Student: The site includes a loop phenylalanine, a broad ring for a binder to lean on. It belongs to an acyl-CoA thioesterase from Halorubrum trueperi.

The target sequence is: MSAGMAEPVELFGAYPNTVVMSYEYNWKIRFDDIDRAGVLFYPELFRASHRAVEDYMEDIGFQFGEIVEEGWGMPVVHAEAEYHIPLRYGDLVRIEVTADPGETSVHFDVIGYTDNDEVAFEVGETHVTVDMETFETIEVPPELQEALAE

The starting nanobody is: QVQLVESGGGSVQAGGSLRLSCAASGNISNIYVFGWFRQAPGKEREGVAALFLAGGSAYYADSVKGRFTVSLDNAKNTVYLQMNSLKPEDTALYYCAAKEPDDEDGRKYPPKFNYWGQGTQVTVSA

In silico complex, binder last:
């Protein structure tokens, strides 16, 4: 069991009445993350969120590079963001990642919190599972379904 | 509806290069992946390359890795397949294909590509 497991959060979606553990990722806003107005440059949000998703997947045993070598992949097919509170140089952001696996896709909710536990942003990132020989969408492997449920 | 029109096929000697084009038109805002496929006479159609648009990830069949490159020109809504170091085994009818989600919330992703072009012939002579 990971010593850094975050407190349970309630997940809306495919798993009603299930308490889903979140994965915590801590992010400090650095000088190269901001624009000339002194606030987070918006594409950096997607980059940090994707890094958090990648770290979560590795923590549960599914490193993206290794699954491609096994003959399947998880490309991103959709991403969206809601920006609530501007982030500035030096801000500390606690990112929590939760997953909502479907039949052939996994949706990740990525929520960034300020020091005061206010929601600064929400990112949704949808991946599909694909076969590397046909590029067709396949069912999420049972091993991944089980890992995301834990 | 989405329409896909391939062009750029032709005859070339082994070792040569060709660039295929796939012009996409119609209601293309929901397309999330473009694929290139090929079918040689008497063989099953096979995947060559796929470009997933949101993340820009490109995937290739092992037989073409390092030789073929897929790309997108958003301004022209045109997908390209740059084929270098061509071999006689690359001789085939090449198809462009595209796929969109089944539902409006984007959570249902069908396995098969929905839209197909008519194909463009590539012939590589020894």
């Amino acid at each position: 069991m990971s010593a850094g497991m975050a407190e349970p959060v309630e997940l809306f979606g495919a798993y009603p009445n299930t308490v889903v553990m979140s994965y915590e990722y801590n992010w400090k806003i650095r000088f190269d993350d901001i624009d000339r107005a002194g606030v987070l440059f918006y594409p950096e949000l997607f980059r940090a969120s994707h890094r958090a998703v990648e770290d979560y997947m590795e923590d549960i045993g599914f490193q993206f590079g290794e699954i491609v070598e096994e003959g399947w992949g998880m490309p991103v097919v959709h991403a969206e963001a809601e920006y609530h509170i501007p982030l500035r140089y030096g801000d500390l952001v606690r990112i929590e990642v939760t997953a909502d696996p479907g039949e052939t896709s996994v949706h990740f909710d990525v929520i960034g919190y300020t020091d005061n536990d206010e929601v600064a942003f929400e990112v949704g990132e949808t991946h599909v599972t694909v076969d590397m020989e046909t590029f067709e969408t396949i069912e999420v492997p049972p091993e991944l379904q089980e890992a995301l449920a834990e | 509806q989405v329409q896909l029109v391939e062009s750029g096929g032709g005859s070339v000697q082994a070792g040569g290069s060709l660039r295929l084009s796939c012009a996409a038109s119609g209601n293309i805002s929901n397309i999330y992946v473009f694929g290139w496929f090929r079918q040689a006479p008497g063989k099953e159609r096979e995947g060559v390359a796929a470009l997933f648009l949101a993340g820009g990830s490109a995937y290739y069949a092992d037989s073409v890795k390092g030789r073929f490159t897929v790309s997108l020109d958003n301004a022209k809504n045109t997908v390209y397949l740059q084929m270098n170091s061509l071999k006689p085994e690359d001789t085939a009818l090449y198809y462009c294909a595209a796929k969109e989600p089944d539902d409006e919330d984007g959570r249902k992703y069908p396995p098969k590509f929905n839209y197909w072009g008519q194909g463009t012939q590539v012939t590589v002579s020894a």

How do they meet?

Tutor: That ring is the target's Phe135, touched by the binder's Ala50, Tyr59 and Phe113. Nearby, the binder's Phe52 covers the target's Pro75 and Val130, while its Tyr109 lies across the target's strands. Numbering is sequential, without an antibody scheme. All structures and effects on binding here are computed, with no experiment behind them.

Student: What does P111G in CDR3 do?

Tutor: Predicted affinity stays about level. Glycine keeps proline's backbone hydrogen bond to the target's Thr137, which needs no side chain. Elsewhere, the binder's Arg107 loses its bonds to the target's Asp100 and Ser105 at little apparent cost. The starting design remains the incumbent.

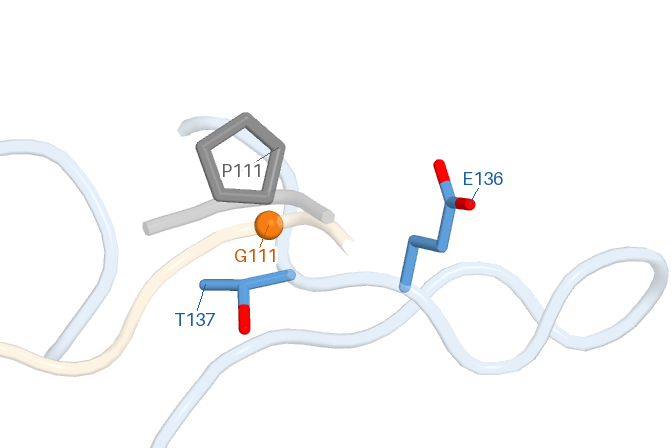
P111G beside the target's Glu136 and Thr137, with the old side chain gray, the new one orange and target residues blue. Dashes in these pictures mark polar contacts in a single prediction; a bond that most other predictions lack is treated as absent in the text.

Student: And N114A, further along CDR3?

Tutor: The modelled interface is essentially unchanged. Neither asparagine nor alanine steadily touches the target. The binder's Lys99 gains a hydrogen bond to the backbone of the target's Phe135, but the incumbent stays.

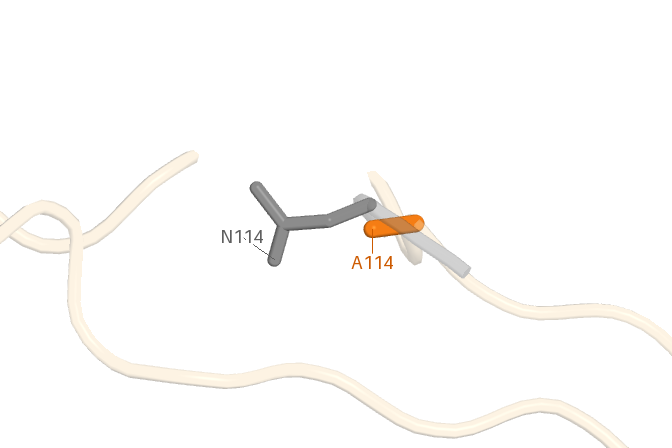
N114A, with no target residue close enough to draw.

Student: What about A50K+Y109L?

Tutor: This mutant is a far poorer predicted binder, with no reliable pose. In CDR2, a long, charged lysine replaces the alanine against the target's Phe135. In CDR3, leucine replaces a ring spanning the target's Val77, Ser105, Thr126, Val128 and Thr137. Crowding or lost coverage could be responsible.

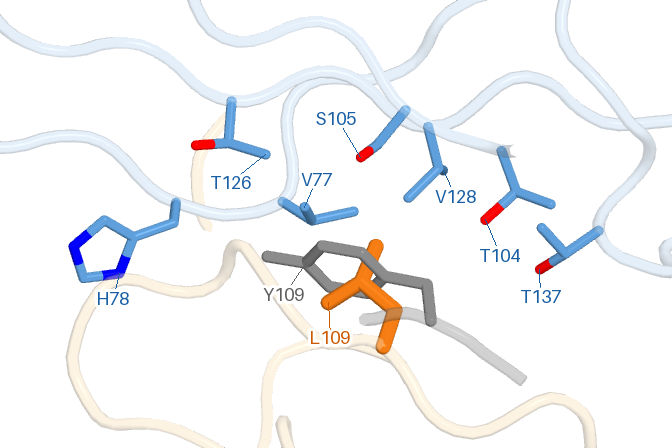
Y109L among target residues including Val77, Thr126 and Val128.

Student: How does Y32F+L53P+S57T fare?

Tutor: The modelled interface improves, making this the incumbent. In CDR1, Phe32 keeps tyrosine's contact with the target's Val77 and adds Thr137. In CDR2, Thr57 rests on the target's Pro75, where serine had no steady contact, while position 53 still has none. Shedding a hydroxyl and adding a methyl plausibly suit these nonpolar surfaces, but no mutation is isolated.

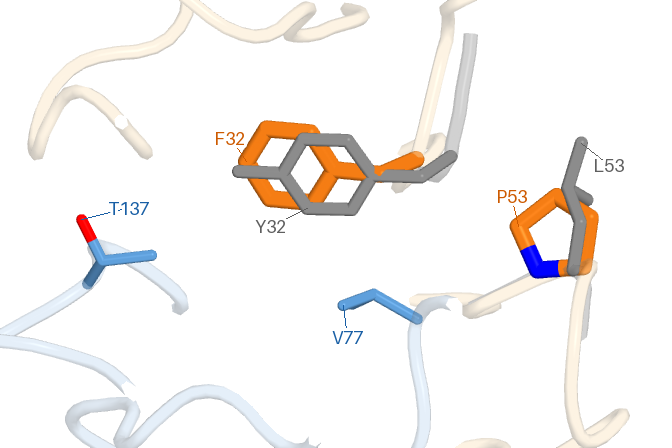
Y32F+L53P, with the target's Val77 and Thr137.

Student: What happens with P101A+N114A in CDR3?

Tutor: Predicted affinity rises, and both mutations carry forward. Neither position steadily touches the target before or after, so contacts offer no explanation. N114A alone was neutral, which hints at P101A, but that was on a different background.

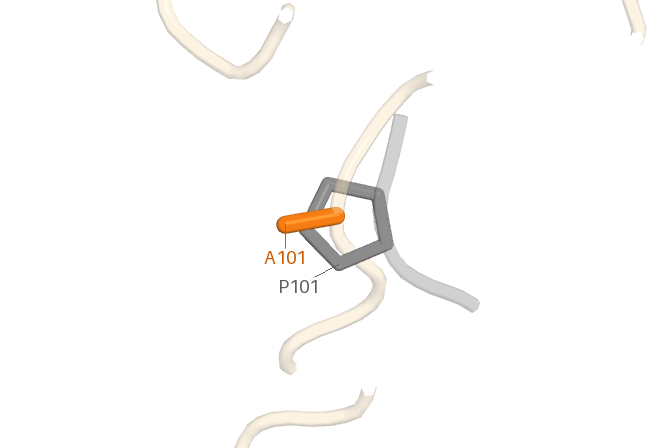
P101A, with no target residue within drawing range.

Student: And G55N+Y109L+K112H?

Tutor: The modelled interface deteriorates sharply, so the incumbent holds. In CDR2, Asn55 packs against the target's Val76, which glycine only grazed. In CDR3, His112 hydrogen-bonds to the target's Glu136, which lysine hardly reached. Leu109, however, keeps only Val128 from tyrosine's packing partners, alongside a backbone bond to the target's Thr104. The lost coverage may outweigh those gains.

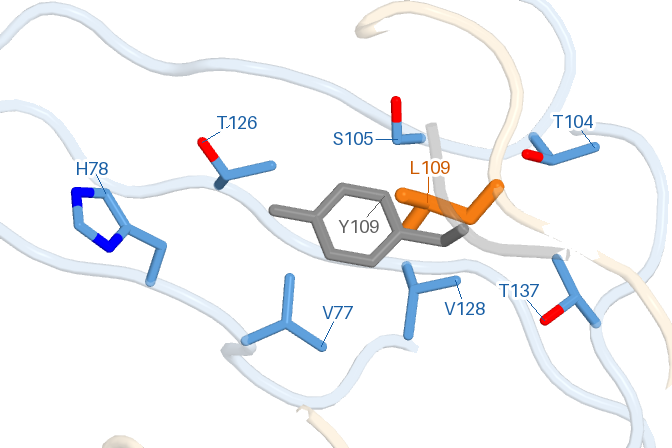
Y109L, with target residues including Val77, Thr104 and Val128.

Student: What comes of F52W+T57I in CDR2?

Tutor: Predicted affinity falls steeply, and no dependable pose emerges. Phe52 and Thr57 both rest on the target's Pro75, with Phe52 also on Val130. Both replacements are hydrophobic but larger, so they may overfill that space.

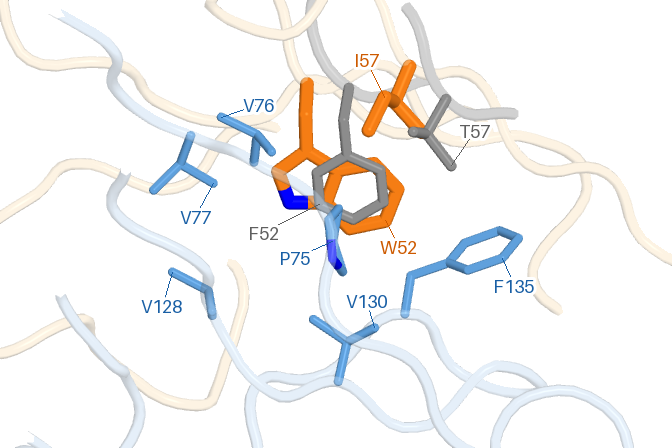
F52W+T57I near the target's Pro75, Val77 and Val130.

Student: How about F32W+K99V?

Tutor: It is a much poorer predicted binder whose placement is uncertain. Tryptophan adds bulk where Phe32 meets the target's Val77. In CDR3, valine cannot make Lys99's hydrogen bonds to the target's Thr137 and Phe135 backbone. The two effects cannot be separated.

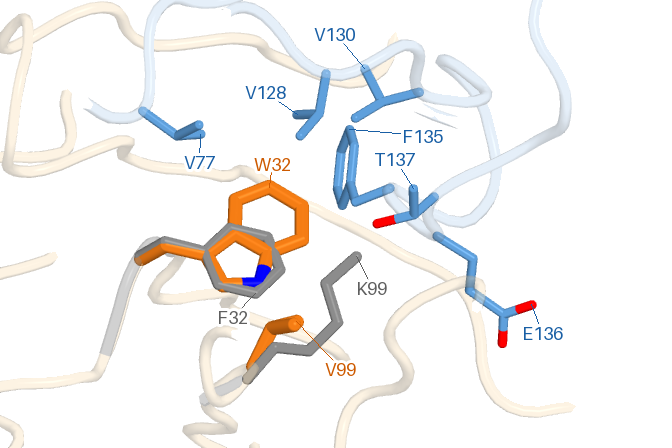
F32W+K99V laid onto the earlier design's pose, near the target's Val77, Phe135 and Thr137.

Student: What does K99Q do alone?

Tutor: The modelled interface improves, and this becomes the incumbent. Gln99 has no steady target contact, so lysine's hydrogen bonds are evidently dispensable. The backbone bonding to the target's Thr137 shifts from the binder's Pro110 and Pro111 to Tyr109. The binder's Phe32 also packs on Thr137, and its Phe113 on the target's Glu136. A shorter, neutral side chain may let these rings settle better.

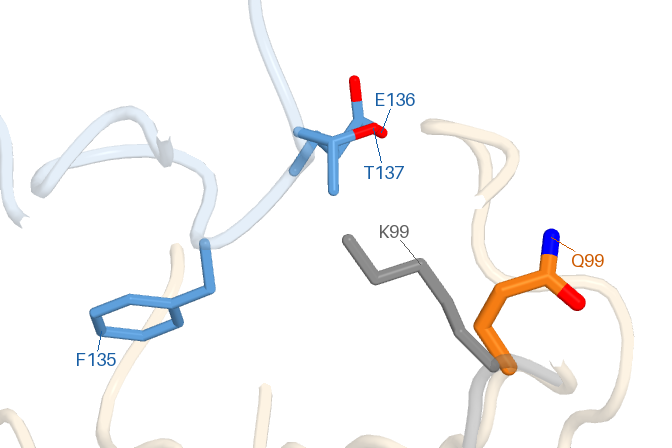
K99Q beside the target's Phe135, Glu136 and Thr137.

Student: And F32Y+Y109W+P111I?

Tutor: Predicted affinity falls a long way, with no trustworthy pose. Phe32, Tyr109 and Pro111 all contact the target's Thr137, and each is enlarged, so crowding is plausible. Tyrosine at 32 was compatible with the starting pose, making the other mutations likelier suspects.

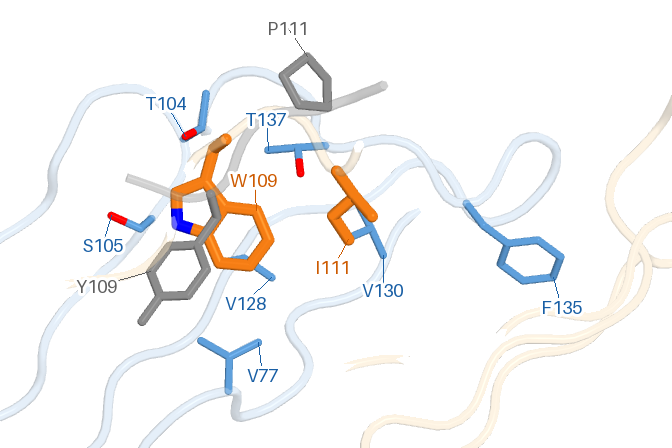
Y109W+P111I, with target residues including Val77, Val128 and Thr137.

Student: What about F32D+R107K+Y109H?

Tutor: The modelled interface deteriorates badly. Asp32 still meets the target's Val77, placing a charge against a nonpolar side chain, but loses Thr137. His109 keeps no steady contact on the strands. In CDR3, Lys107 brushes the target's Glu103, whereas arginine brushed Asp100, Ser105 and His107. Losing the two large rings probably matters more than that exchange.

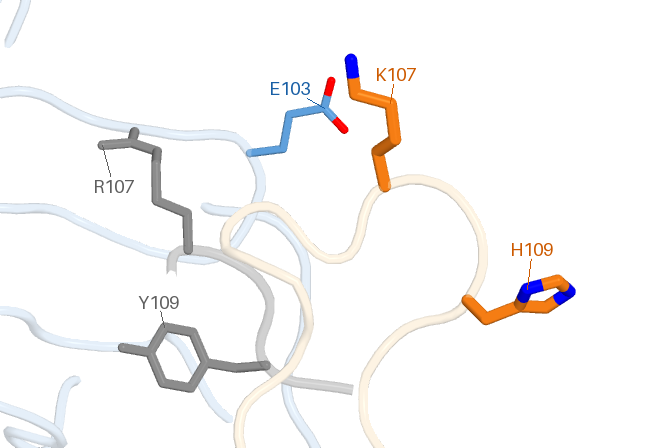
Y109H+R107K near the target's Glu103, with the old binder laid onto the new pose.

Student: How does T57M+F113R turn out?

Tutor: This is a far poorer predicted binder, lacking a credible pose. Methionine lengthens the side chain against the target's Pro75. Arginine replaces the CDR3 ring lying on the target's Phe135 and Glu136. It could in principle pair with the glutamate, but nothing here supports that.

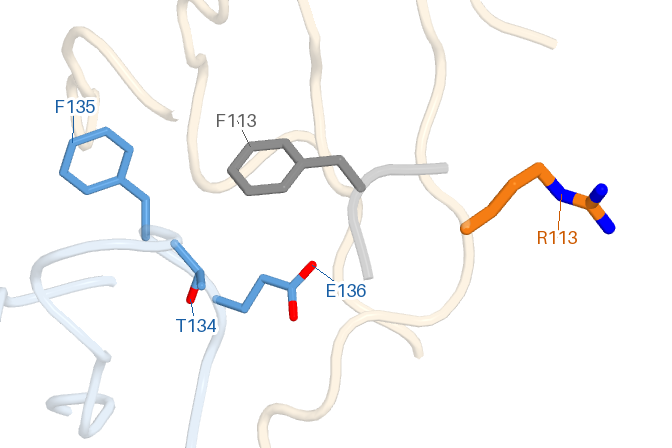
F113R laid onto the earlier design's pose, beside the target's Thr134, Phe135 and Glu136.

Student: And Y109F+F113R?

Tutor: Predicted affinity falls heavily. Arg113 makes no steady contact. Phe109 touches the target's Val77 and His78, leaving Ser105, Thr126, Val128 and Thr137. New polar contacts, including a salt bridge from the binder's Arg107 to the target's Asp109, do not compensate. With F113R present, we cannot tell whether tyrosine's hydroxyl matters.

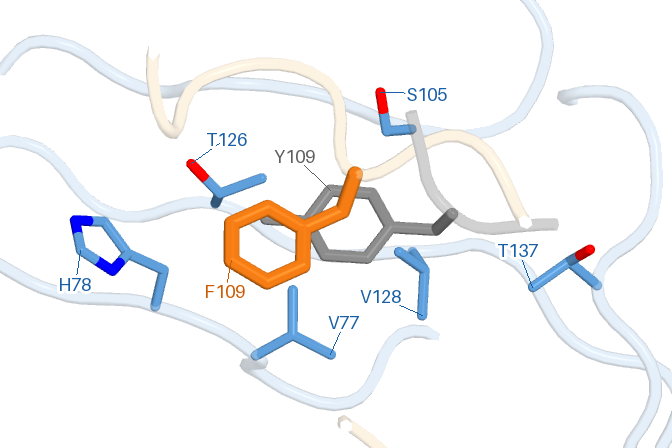
Y109F, with target residues including Val77, His78 and Val128.

Student: What does F52L+Y109R+P110T give?

Tutor: A severe deterioration of the modelled interface, with no convincing pose. Leucine removes the ring on the target's Pro75 and Val130, and arginine brings charge to the partly nonpolar strand surface. Pro110 only skimmed the target's Thr137, though threonine could loosen CDR3. Any of these may contribute.

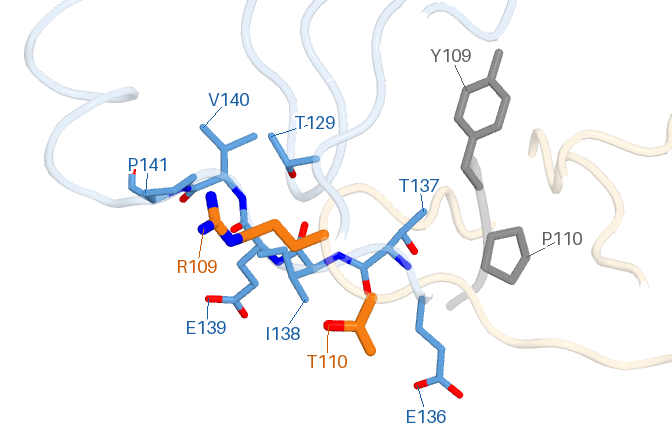
Y109R+P110T laid onto the earlier design's pose, near the target's Glu136, Thr137 and Ile138.

Student: What about A50V+F52H+Y59L, all in CDR2?

Tutor: The mutant is a much poorer predicted binder and cannot be placed reliably. Valine adds bulk against the target's Phe135, and histidine makes position 52 more polar. Leucine replaces a tyrosine spanning the target's Pro75, Val130, Met132 and Phe135. Together they probably spoil the fit to this hydrophobic patch.

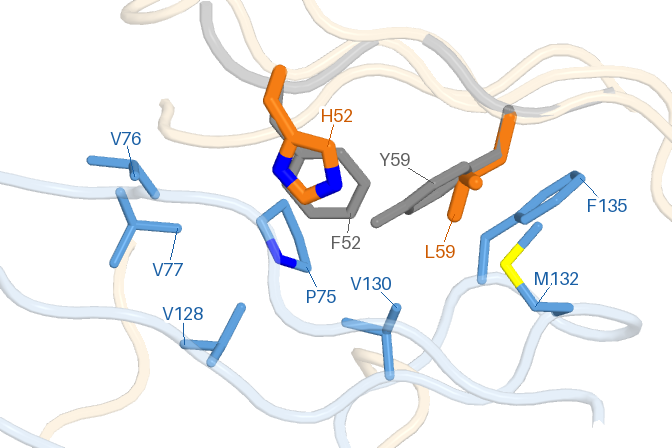
Y59L+F52H laid onto the earlier design's pose, by the target's Pro75, Val130, Met132 and Phe135.

Student: And F52V+G55I+Y109N?

Tutor: Predicted affinity falls drastically, and the pose is unresolved. Valine and asparagine are much smaller than the rings covering the target's Pro75 and Val128, respectively. Isoleucine adds bulk near the target's Val76 and restricts a backbone that glycine left flexible. Lost packing seems likely, though the causes are entangled.

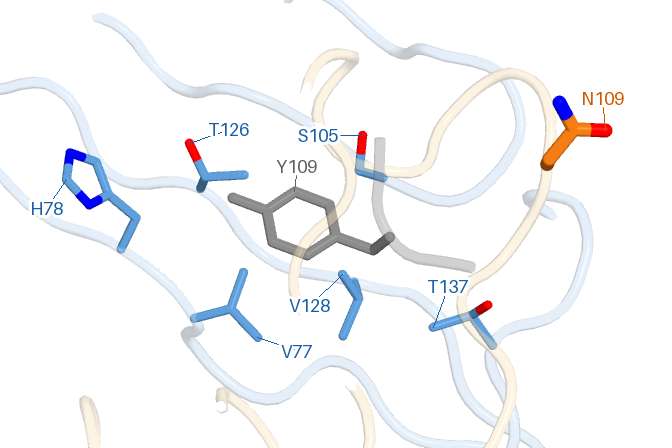
Y109N laid onto the earlier design's pose, with target residues including Val77, Thr126 and Val128.

Student: Which design comes out best?

Tutor: The one carrying Y32F+L53P+S57T+K99Q+P101A+N114A. It is a far better predicted binder than the start, and its interface is modelled with confidence.

Its sequence is: QVQLVESGGGSVQAGGSLRLSCAASGNISNIFVFGWFRQAPGKEREGVAALFPAGGTAYYADSVKGRFTVSLDNAKNTVYLQMNSLKPEDTALYYCAAQEADDEDGRKYPPKFAYWGQGTQVTVSA

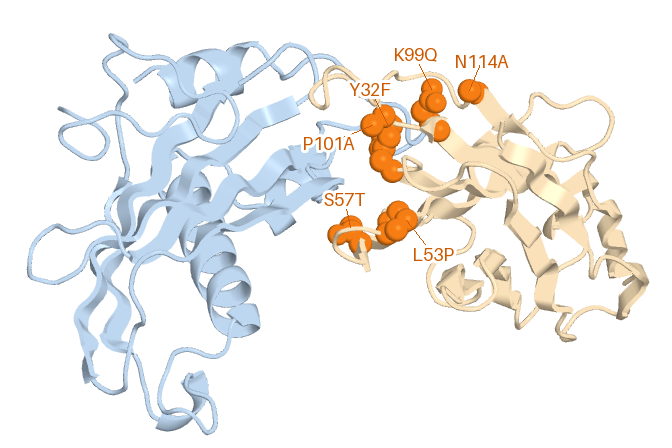
The whole final complex, with the target pale blue, the binder pale orange and side chains that differ from the start as orange spheres.

Student: So what does this target want from a binder?

Tutor: The predictions favor aromatic rings fitted to its largely nonpolar surface. The binder's Phe52 and Tyr59 cover the target's Pro75 and Val130, with Tyr59 reaching Met132 and Phe135. Tyr109 spans the strands around the target's Val77 and Val128 and bonds through its backbone to Thr137. Phe32 meets the target's Val77 and Thr137, and Phe113 lies on its Phe135 and Glu136.

Around those rings, the predictions favor compact binder residues, namely Ala50 against the target's Phe135, Ala54 against Val77 and Thr57 against Pro75. At binder position 99, neutral glutamine is preferred to lysine.

They argue against shrinking, enlarging or charging the rings, crowding their neighbors, or trading broad packing for extra polar contacts. Every mutant altering Phe52, Tyr59, Tyr109 or Phe113 is a far poorer predicted binder, though each carries several mutations, so the evidence supports this arrangement more firmly than any single residue in it.